The target was a DUF6950 family protein from Sphingomonadales.

Target sequence: MGVPVRRDRKALIAFIEARAAMAHDFDGNDCVSFTMGAVAAQFGSHPEIGVRWHDERSAKRAIATLGGIEAATDARFARIAPHEAQFGDIAGVVDEETGFHLMLVEGQMLVAPGEAGLARLPRSRMVAAWRARGAVS

Starting minibinder sequence: MKTIKSILIEAILEILYAMYDFVENMMYRLYEREEEGGGSEKSKRKARFLQRIAYFLYEQIRILRKIKKQ

Predicted starting complex, target first:
């Protein structure tokens, strides 16, 4: 079995608190950016994405280059059963308007940037989960 | 500037963080056994109990961090 996952809980909680009132923004605070920021807070780094974006148009191009958000997440993190997801892990949800997107597992809730700050959904809404980890190097 | 209240809350928070990590490590060990095919009803009940403990600990941490900021 592999090395146990170690996380910086204080850094993760501080990261979430710092973003509480920060609205969704394709320049650094979208579902992917927020989730990767949370991973980096916990582990000091996150796996490299390989593309960059700063607005909706470039974000759509980045997603297309990656083959979709779910595929990109599968390429970088180990998939786990939703019931195994812990605070700081990655959840996938499906929204009628935006399609598949990421949320951070926060215990009983999932959290991601929303219109006026962080938005939360019950963890029962996740359809996929991945174990968070830092960059391999 | 730190107060006596702030120093005490920080000490309690460190204990809560340590307790959370301990509970989470226990849950990881149970999930590892489950993936190896060794899961039982007792093991599943233990994992659910530990999860509830983790939720409680996180709520206490959030409350104390909020109080510390006031």
């Amino acid at each position: 079995m592999g090395v146990p996952v170690r996380r910086d809980r204080k850094a993760l909680i501080a990261f979430i608190e710092a973003r509480a009132a920060m609205a969704h923004d394709f320049d650094g605070n979208d579902c992917v950016s927020f989730t990767m920021g949370a991973v980096a807070a916990q582990f000091g780094s996150h796996p490299e994405i390989g593309v960059r974006w700063h607005d909706e148009r470039s974000a759509k191009r980045a997603i297309a280059t990656l083959g979709g958000i779910e595929a990109a997440t599968d390429a970088r993190f180990a998939r786990i059963a939703p019931h195994e997801a812990q605070f700081g892990d990655i959840a996938g949800v499906v929204d009628e308007e935006t399609g598949f997107h990421l949320m951070l597992v926060e215990g009983q809730m999932l959290v991601a940037p929303g219109e006026a700050g962080l938005a939360r959904l019950p963890r029962s809404r996740m359809v996929a989960a991945w174990r968070a980890r830092g960059a391999v190097s | 500037m730190k107060t006596i209240k702030s120093i005490l809350i920080e000490a309690i928070l460190e204990i809560l963080y340590a307790m959370y990590d301990f509970v989470e490590n226990m849950m990881y060990r149970l999930y590892e056994r489950e993936e190896e095919g060794g899961g039982s009803e007792k093991s599943k009940r233990k994992a659910r109990f530990l999860q509830r403990i983790a939720y409680f600990l996180y709520e206490q941490i959030r409350i104390l961090r909020k109080i510390k900021k006031q």

All complexes were computed models, and the binding outcomes drawn from them were predictions rather than measurements.

The first design, Y17W/Y20M/Y55S/R65K, was predicted to bind far worse than the starting binder. On the binder's first helix, Y17 had rested against target K10, and Y20 against target R9 and F87. On its second helix, Y55 had covered target G107 and Q108, while R65 lay along target I13 and formed a salt bridge with E17. The variant could not be placed reliably on the target, and no single edit could be blamed. The starting binder remained the incumbent.

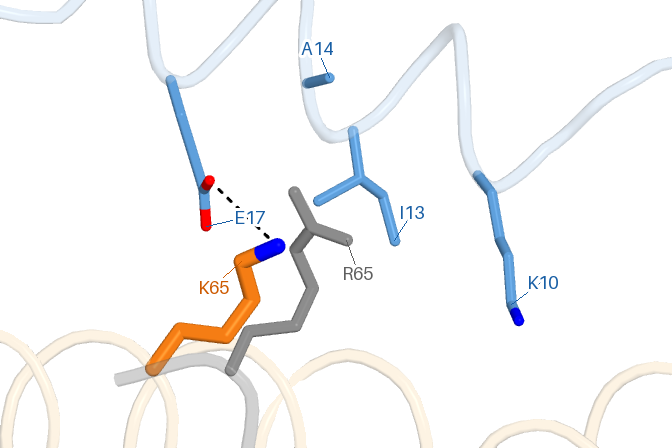
Binder edit R65K, with the old side chain in gray, the new one in orange, and target K10, I13, A14 and E17 in blue. The close-ups each come from a single predicted structure, whose polar contacts are dashed; the discussion ignores those that don't recur across predictions.

R65Y alone also ranked far lower than the incumbent. Arginine had offered both an aliphatic stem to target I13 and a positive charge to target E17. Tyrosine retained nonpolar surface but could not form the salt bridge, a plausible cause of the loss, although the variant's binding mode was unresolved.

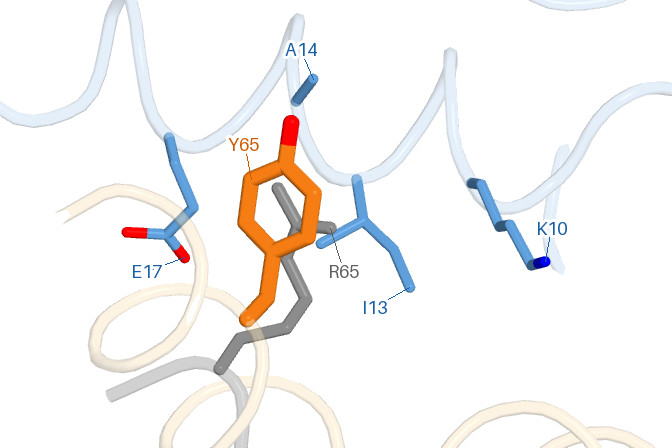
Binder edit R65Y beside target K10, I13, A14 and E17.

D21Y was predicted to diminish binding greatly. Binder D21 had only grazed target R9, and the variant gave no dependable complex. So light a contact did not explain the result, though a small acid may have suited the neighboring arginine better than a bulky, neutral ring.

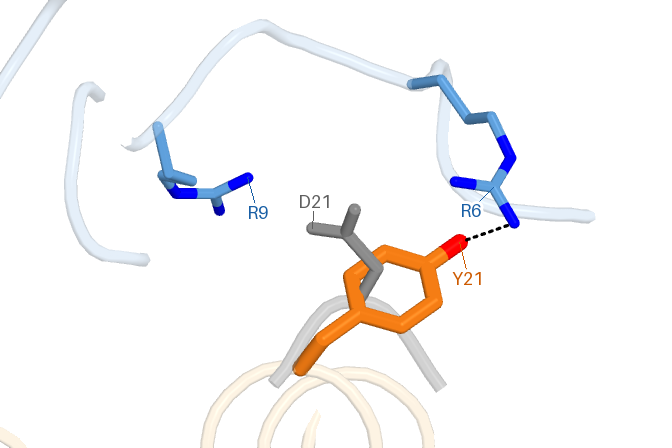
Binder edit D21Y near target R6 and R9.

N25D/Y31F ranked higher and became the incumbent. Binder Y31 had hydrogen-bonded to the backbone of target H83 and leaned on E84. Lacking the hydroxyl, F31 gave up that bond and settled against target H83, E84 and Q86. Binder N25 had made no persistent contact, whereas D25 brushed target P4, and binder Y28 gained packing against the same proline. Either the broader ring contact or the added acid could have helped.

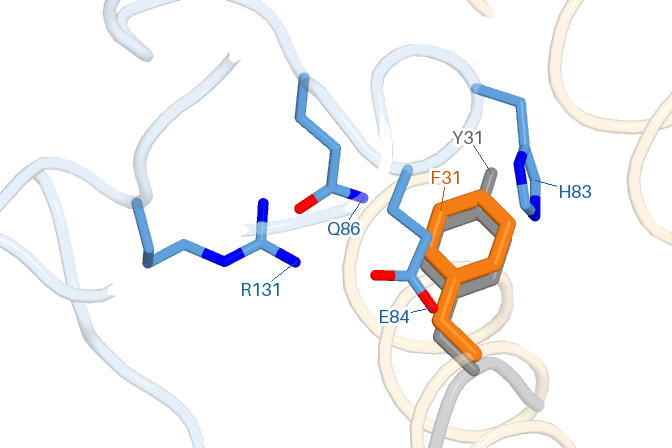
Binder edit Y31F among target H83, E84, Q86 and R131.

With E14Y/F31T, predicted binding was much weaker than the incumbent's. Binder E14 had formed a salt bridge with target K10, which tyrosine could not reproduce, and threonine was probably too small to replace the F31 ring across target H83, E84 and Q86. The variant's placement was uncertain, and the two effects could not be separated.

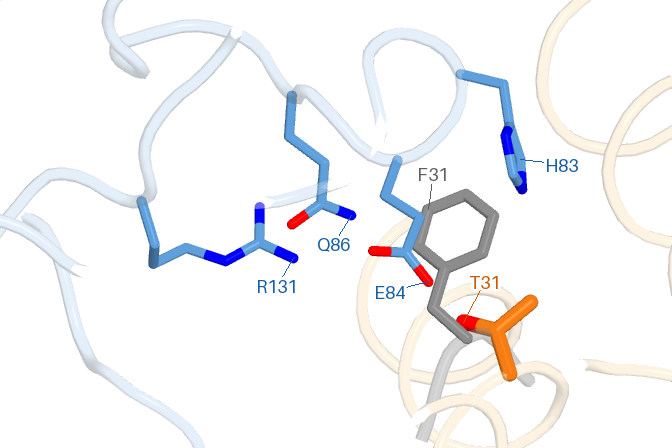
Binder edit F31T, superimposed on the earlier design's pose, with target H83, E84, Q86 and R131.

E24D was predicted to boost binding and was carried forward. Binder E24 had lain against target R9 and Q86, with a salt bridge to the former and a backbone hydrogen bond to the latter. D24 preserved the R9 contacts and the backbone bond, but exchanged packing against Q86 for a further hydrogen bond to it. Binder E35 also came to rest against target E84. With the charge unchanged, the shorter side chain seemed to position its polar end better.

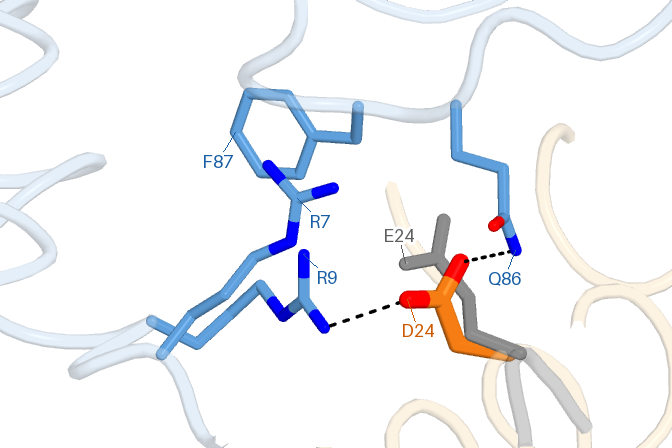
Binder edit E24D with target R7, R9, Q86 and F87.

Q51N ranked far worse than the new incumbent. Binder Q51, on the second helix, had made only glancing contact with target H83, A85 and R123, yet shortening it by one methylene left no well-defined complex. The contacts did not account for so large an effect.

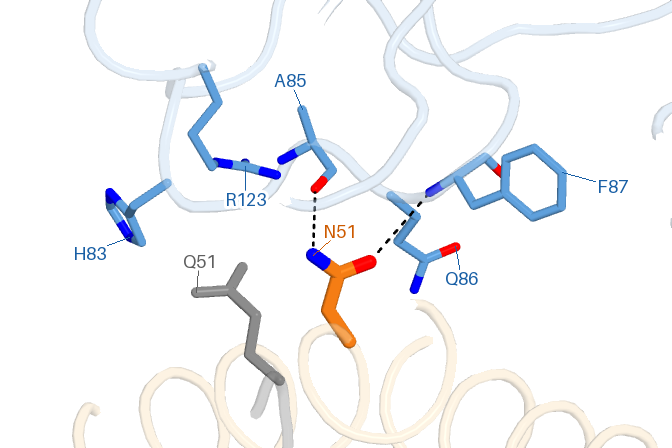
Binder edit Q51N near target H83, A85, Q86, F87 and R123.

The design Y20F/E35N/Y58F/R62T was predicted to bind much worse. Binder Y20 and Y58 had both met target F87, with Y58 also contacting target I13 and hydrogen-bonding to E106, a bond unavailable to phenylalanine. The other edits removed like-charge pairings, of binder E35 with target E84 and binder R62 with target R120. Any relief from repulsion was apparently outweighed, but the modeled arrangement was unreliable and no edit was isolated.

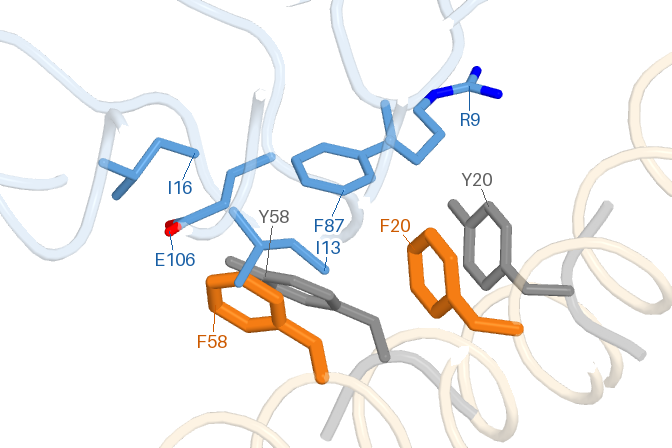
Binder edits Y58F and Y20F with target R9, I13, I16, F87 and E106.

Y28G/E34M ranked far lower. Binder Y28 had lain against target P4 and R131, while binder E34 had hydrogen-bonded to target H83 near the like charge of E84. No convincing complex emerged. Glycine removed the ring and may have destabilized the first helix, although a contribution from methionine could not be excluded.

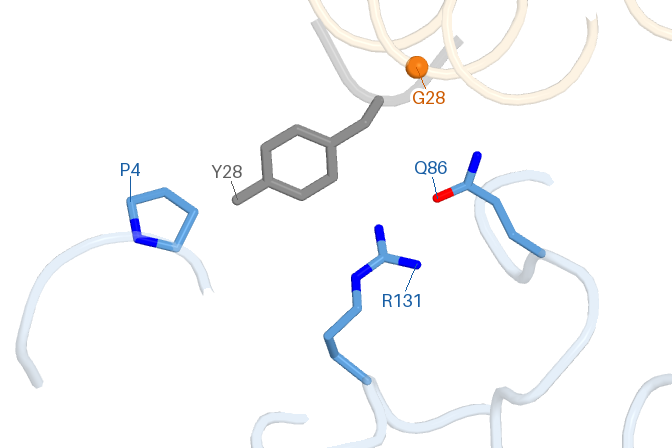
Binder edit Y28G beside target P4, Q86 and R131.

Predicted binding was stronger with D24Q/E34Y/Y55A/K69R, which became the incumbent. Binder Q24 lost the salt bridge to target R9 but still lay against it and kept the hydrogen bonds to target Q86, while binder D25 now paired with R9. Binder Y34 only skimmed target H83, giving up a hydrogen bond but removing an acid near target E84. Binder A55 retained just a trace of contact with target Q108, and binder R69 maintained the salt bridge that K69 had made with target E17. Elsewhere, binder I61 and R65 gained packing against target I13 and A14, respectively. Redistributed charge and closer seating of the second helix may both have contributed, but the gain belonged to the edits as a group.

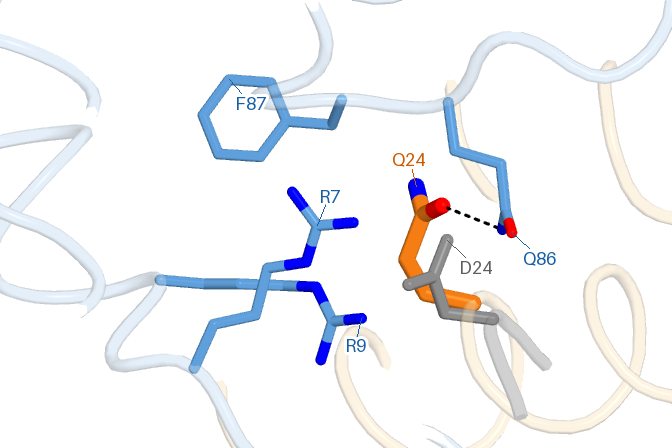
Binder edit D24Q with target R7, R9, Q86 and F87.

Q24E, which restored the starting residue, was predicted to diminish binding sharply. E24 formed salt bridges with target R7 and R9 and touched Q86, but no longer hydrogen-bonded to it. Binder M27 gained packing with target Q86, and binder Y28 gained hydrogen bonds to target R7 and Q86. However, binder D25 lost its bridge to R9, and binder I61 and R65 lost their new contacts with target I13 and A14. Since aspartate had also outranked glutamate here, the likely problem was charge carried on the longer side chain, which may have pulled the binder out of its better seating.

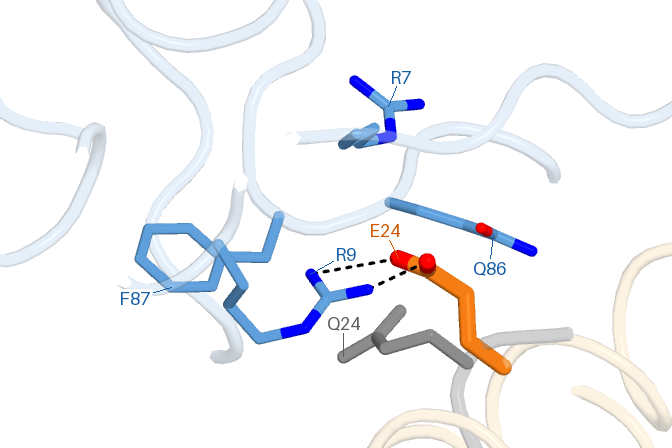
Binder edit Q24E among target R7, R9, Q86 and F87.

Y20F/Y58A ranked far below the incumbent. Alanine removed the ring with which binder Y58 had spanned target I13, F87 and E106, along with its hydrogen bond, and the binder's position became uncertain. That loss was a plausible cause, but Y20F, beside target R9 and F87, accompanied both edits at position 58 and could have contributed each time.

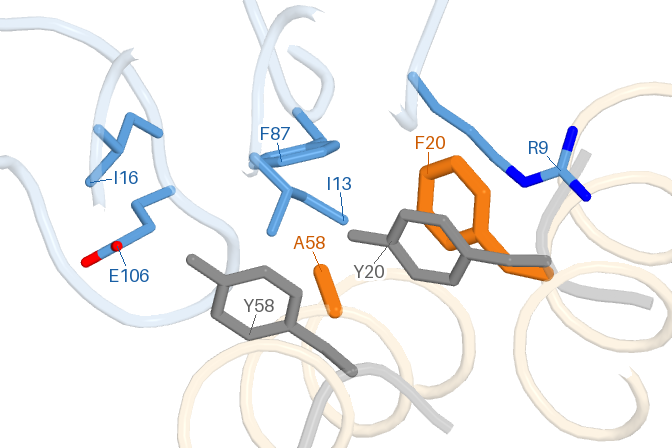
Binder edits Y58A and Y20F with target R9, I13, I16, F87 and E106.

For Y17F/M27D/Y34F/A55S, predicted binding was far weaker. Binder F17 added target I13 to its K10 contact, and binder D27 turned a faint contact with target Q86 into a hydrogen bond. Binder F34 lost touch with target H83, whose backbone now bonded to binder Q51, while S55, like alanine, scarcely reached target Q108. Meanwhile, binder Q24 lost a hydrogen bond to Q86, and binder I61 and R65 withdrew from target I13 and A14, respectively. The new contacts appeared to come at the expense of more useful ones.

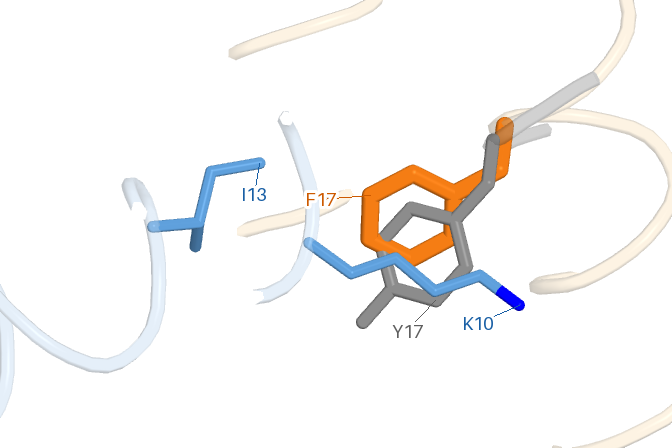
Binder edit Y17F beside target K10 and I13.

E32L/R52S left predicted binding essentially unchanged, and the incumbent was retained. Binder L32 sat against target G2, which E32 had only brushed, while neither residue at binder position 52 engaged the target consistently. Binder I61 lost its contact with target I13, so small gains and losses may have canceled.

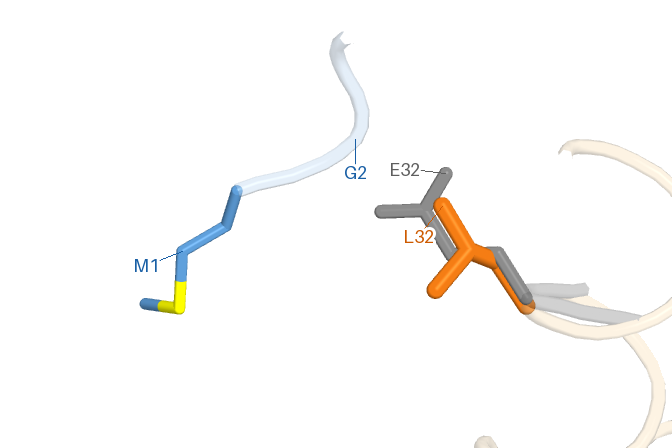
Binder edit E32L near target M1 and G2.

E14L/Y17F/R29F/E35A ranked lower. Binder L14 forfeited the salt bridge to target K10, although F17 again reached target I13, F29 made fuller contact with target P4 than arginine had, and A35 removed a like charge near target E84. Binder I61 and R65 again lost target I13 and A14, respectively. The added nonpolar contact apparently failed to compensate for these losses.

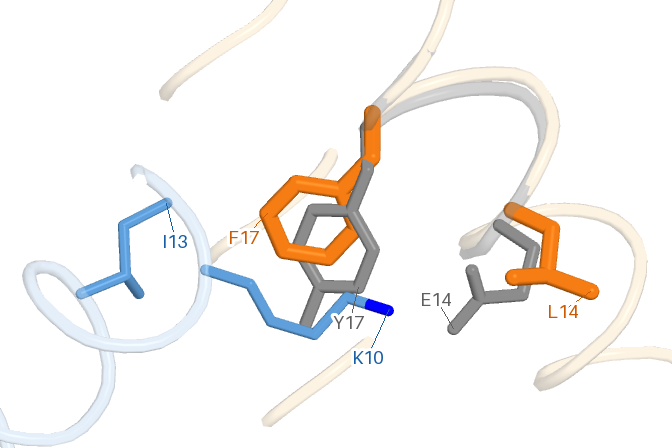
Binder edits Y17F and E14L with target K10 and I13.

D21L was predicted to bind far worse. In the incumbent, binder D21 had formed a salt bridge with target R9, which leucine could not supply, and the variant had no trustworthy placement. Together with D21Y, this suggested that the position favored a small acid over a larger, uncharged side chain.

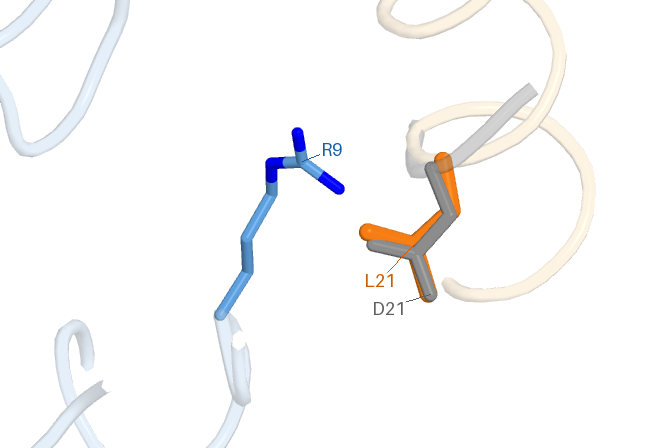
Binder edit D21L, superimposed on the earlier design's pose, with target R9.

The best design overall carried E24Q/N25D/Y31F/E34Y/Y55A/K69R relative to the starting binder and ranked far higher than it, with a confidently modeled interface.

Final sequence: MKTIKSILIEAILEILYAMYDFVQDMMYRLFERYEEGGGSEKSKRKARFLQRIAAFLYEQIRILRKIKRQ

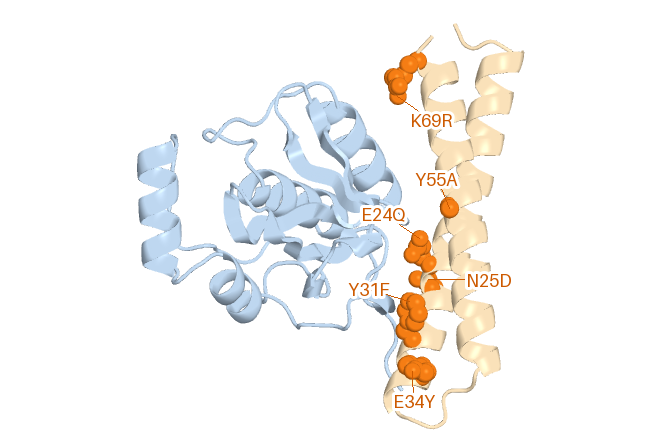
The whole final complex, with the target in pale blue, the binder in pale orange, and side chains that differ from the start as orange spheres.

On the binder's first helix, the predictions favored acids at positions 21 and 25 facing target R9, and at 14 facing target K10. Position 24 was best served by glutamine or aspartate hydrogen-bonding to target Q86. Aromatic rings supplied the packing: binder Y17 against target K10, Y20 against target R9 and F87, Y28 against target P4 and R131, and F31 across target H83, E84 and Q86. On the second helix, they favored Y58 spanning target I13, F87 and E106, a nonpolar I61 against target I13, and positive side chains at 65 and 69 facing target E17. Single edits supported the preferences at binder positions 21, 24 and 65, as well as retaining Q51, whereas the rest relied on contacts and combined edits.

The predictions argued against glutamate at binder position 24, bulky neutral residues at 21, asparagine at 51 and tyrosine at 65, and against designs that stripped the rings from 28, 31 or 58. Additional contacts were not favored when they came with the loss of an established salt bridge or hydrogen bond and of the second helix's packing against target I13 and A14.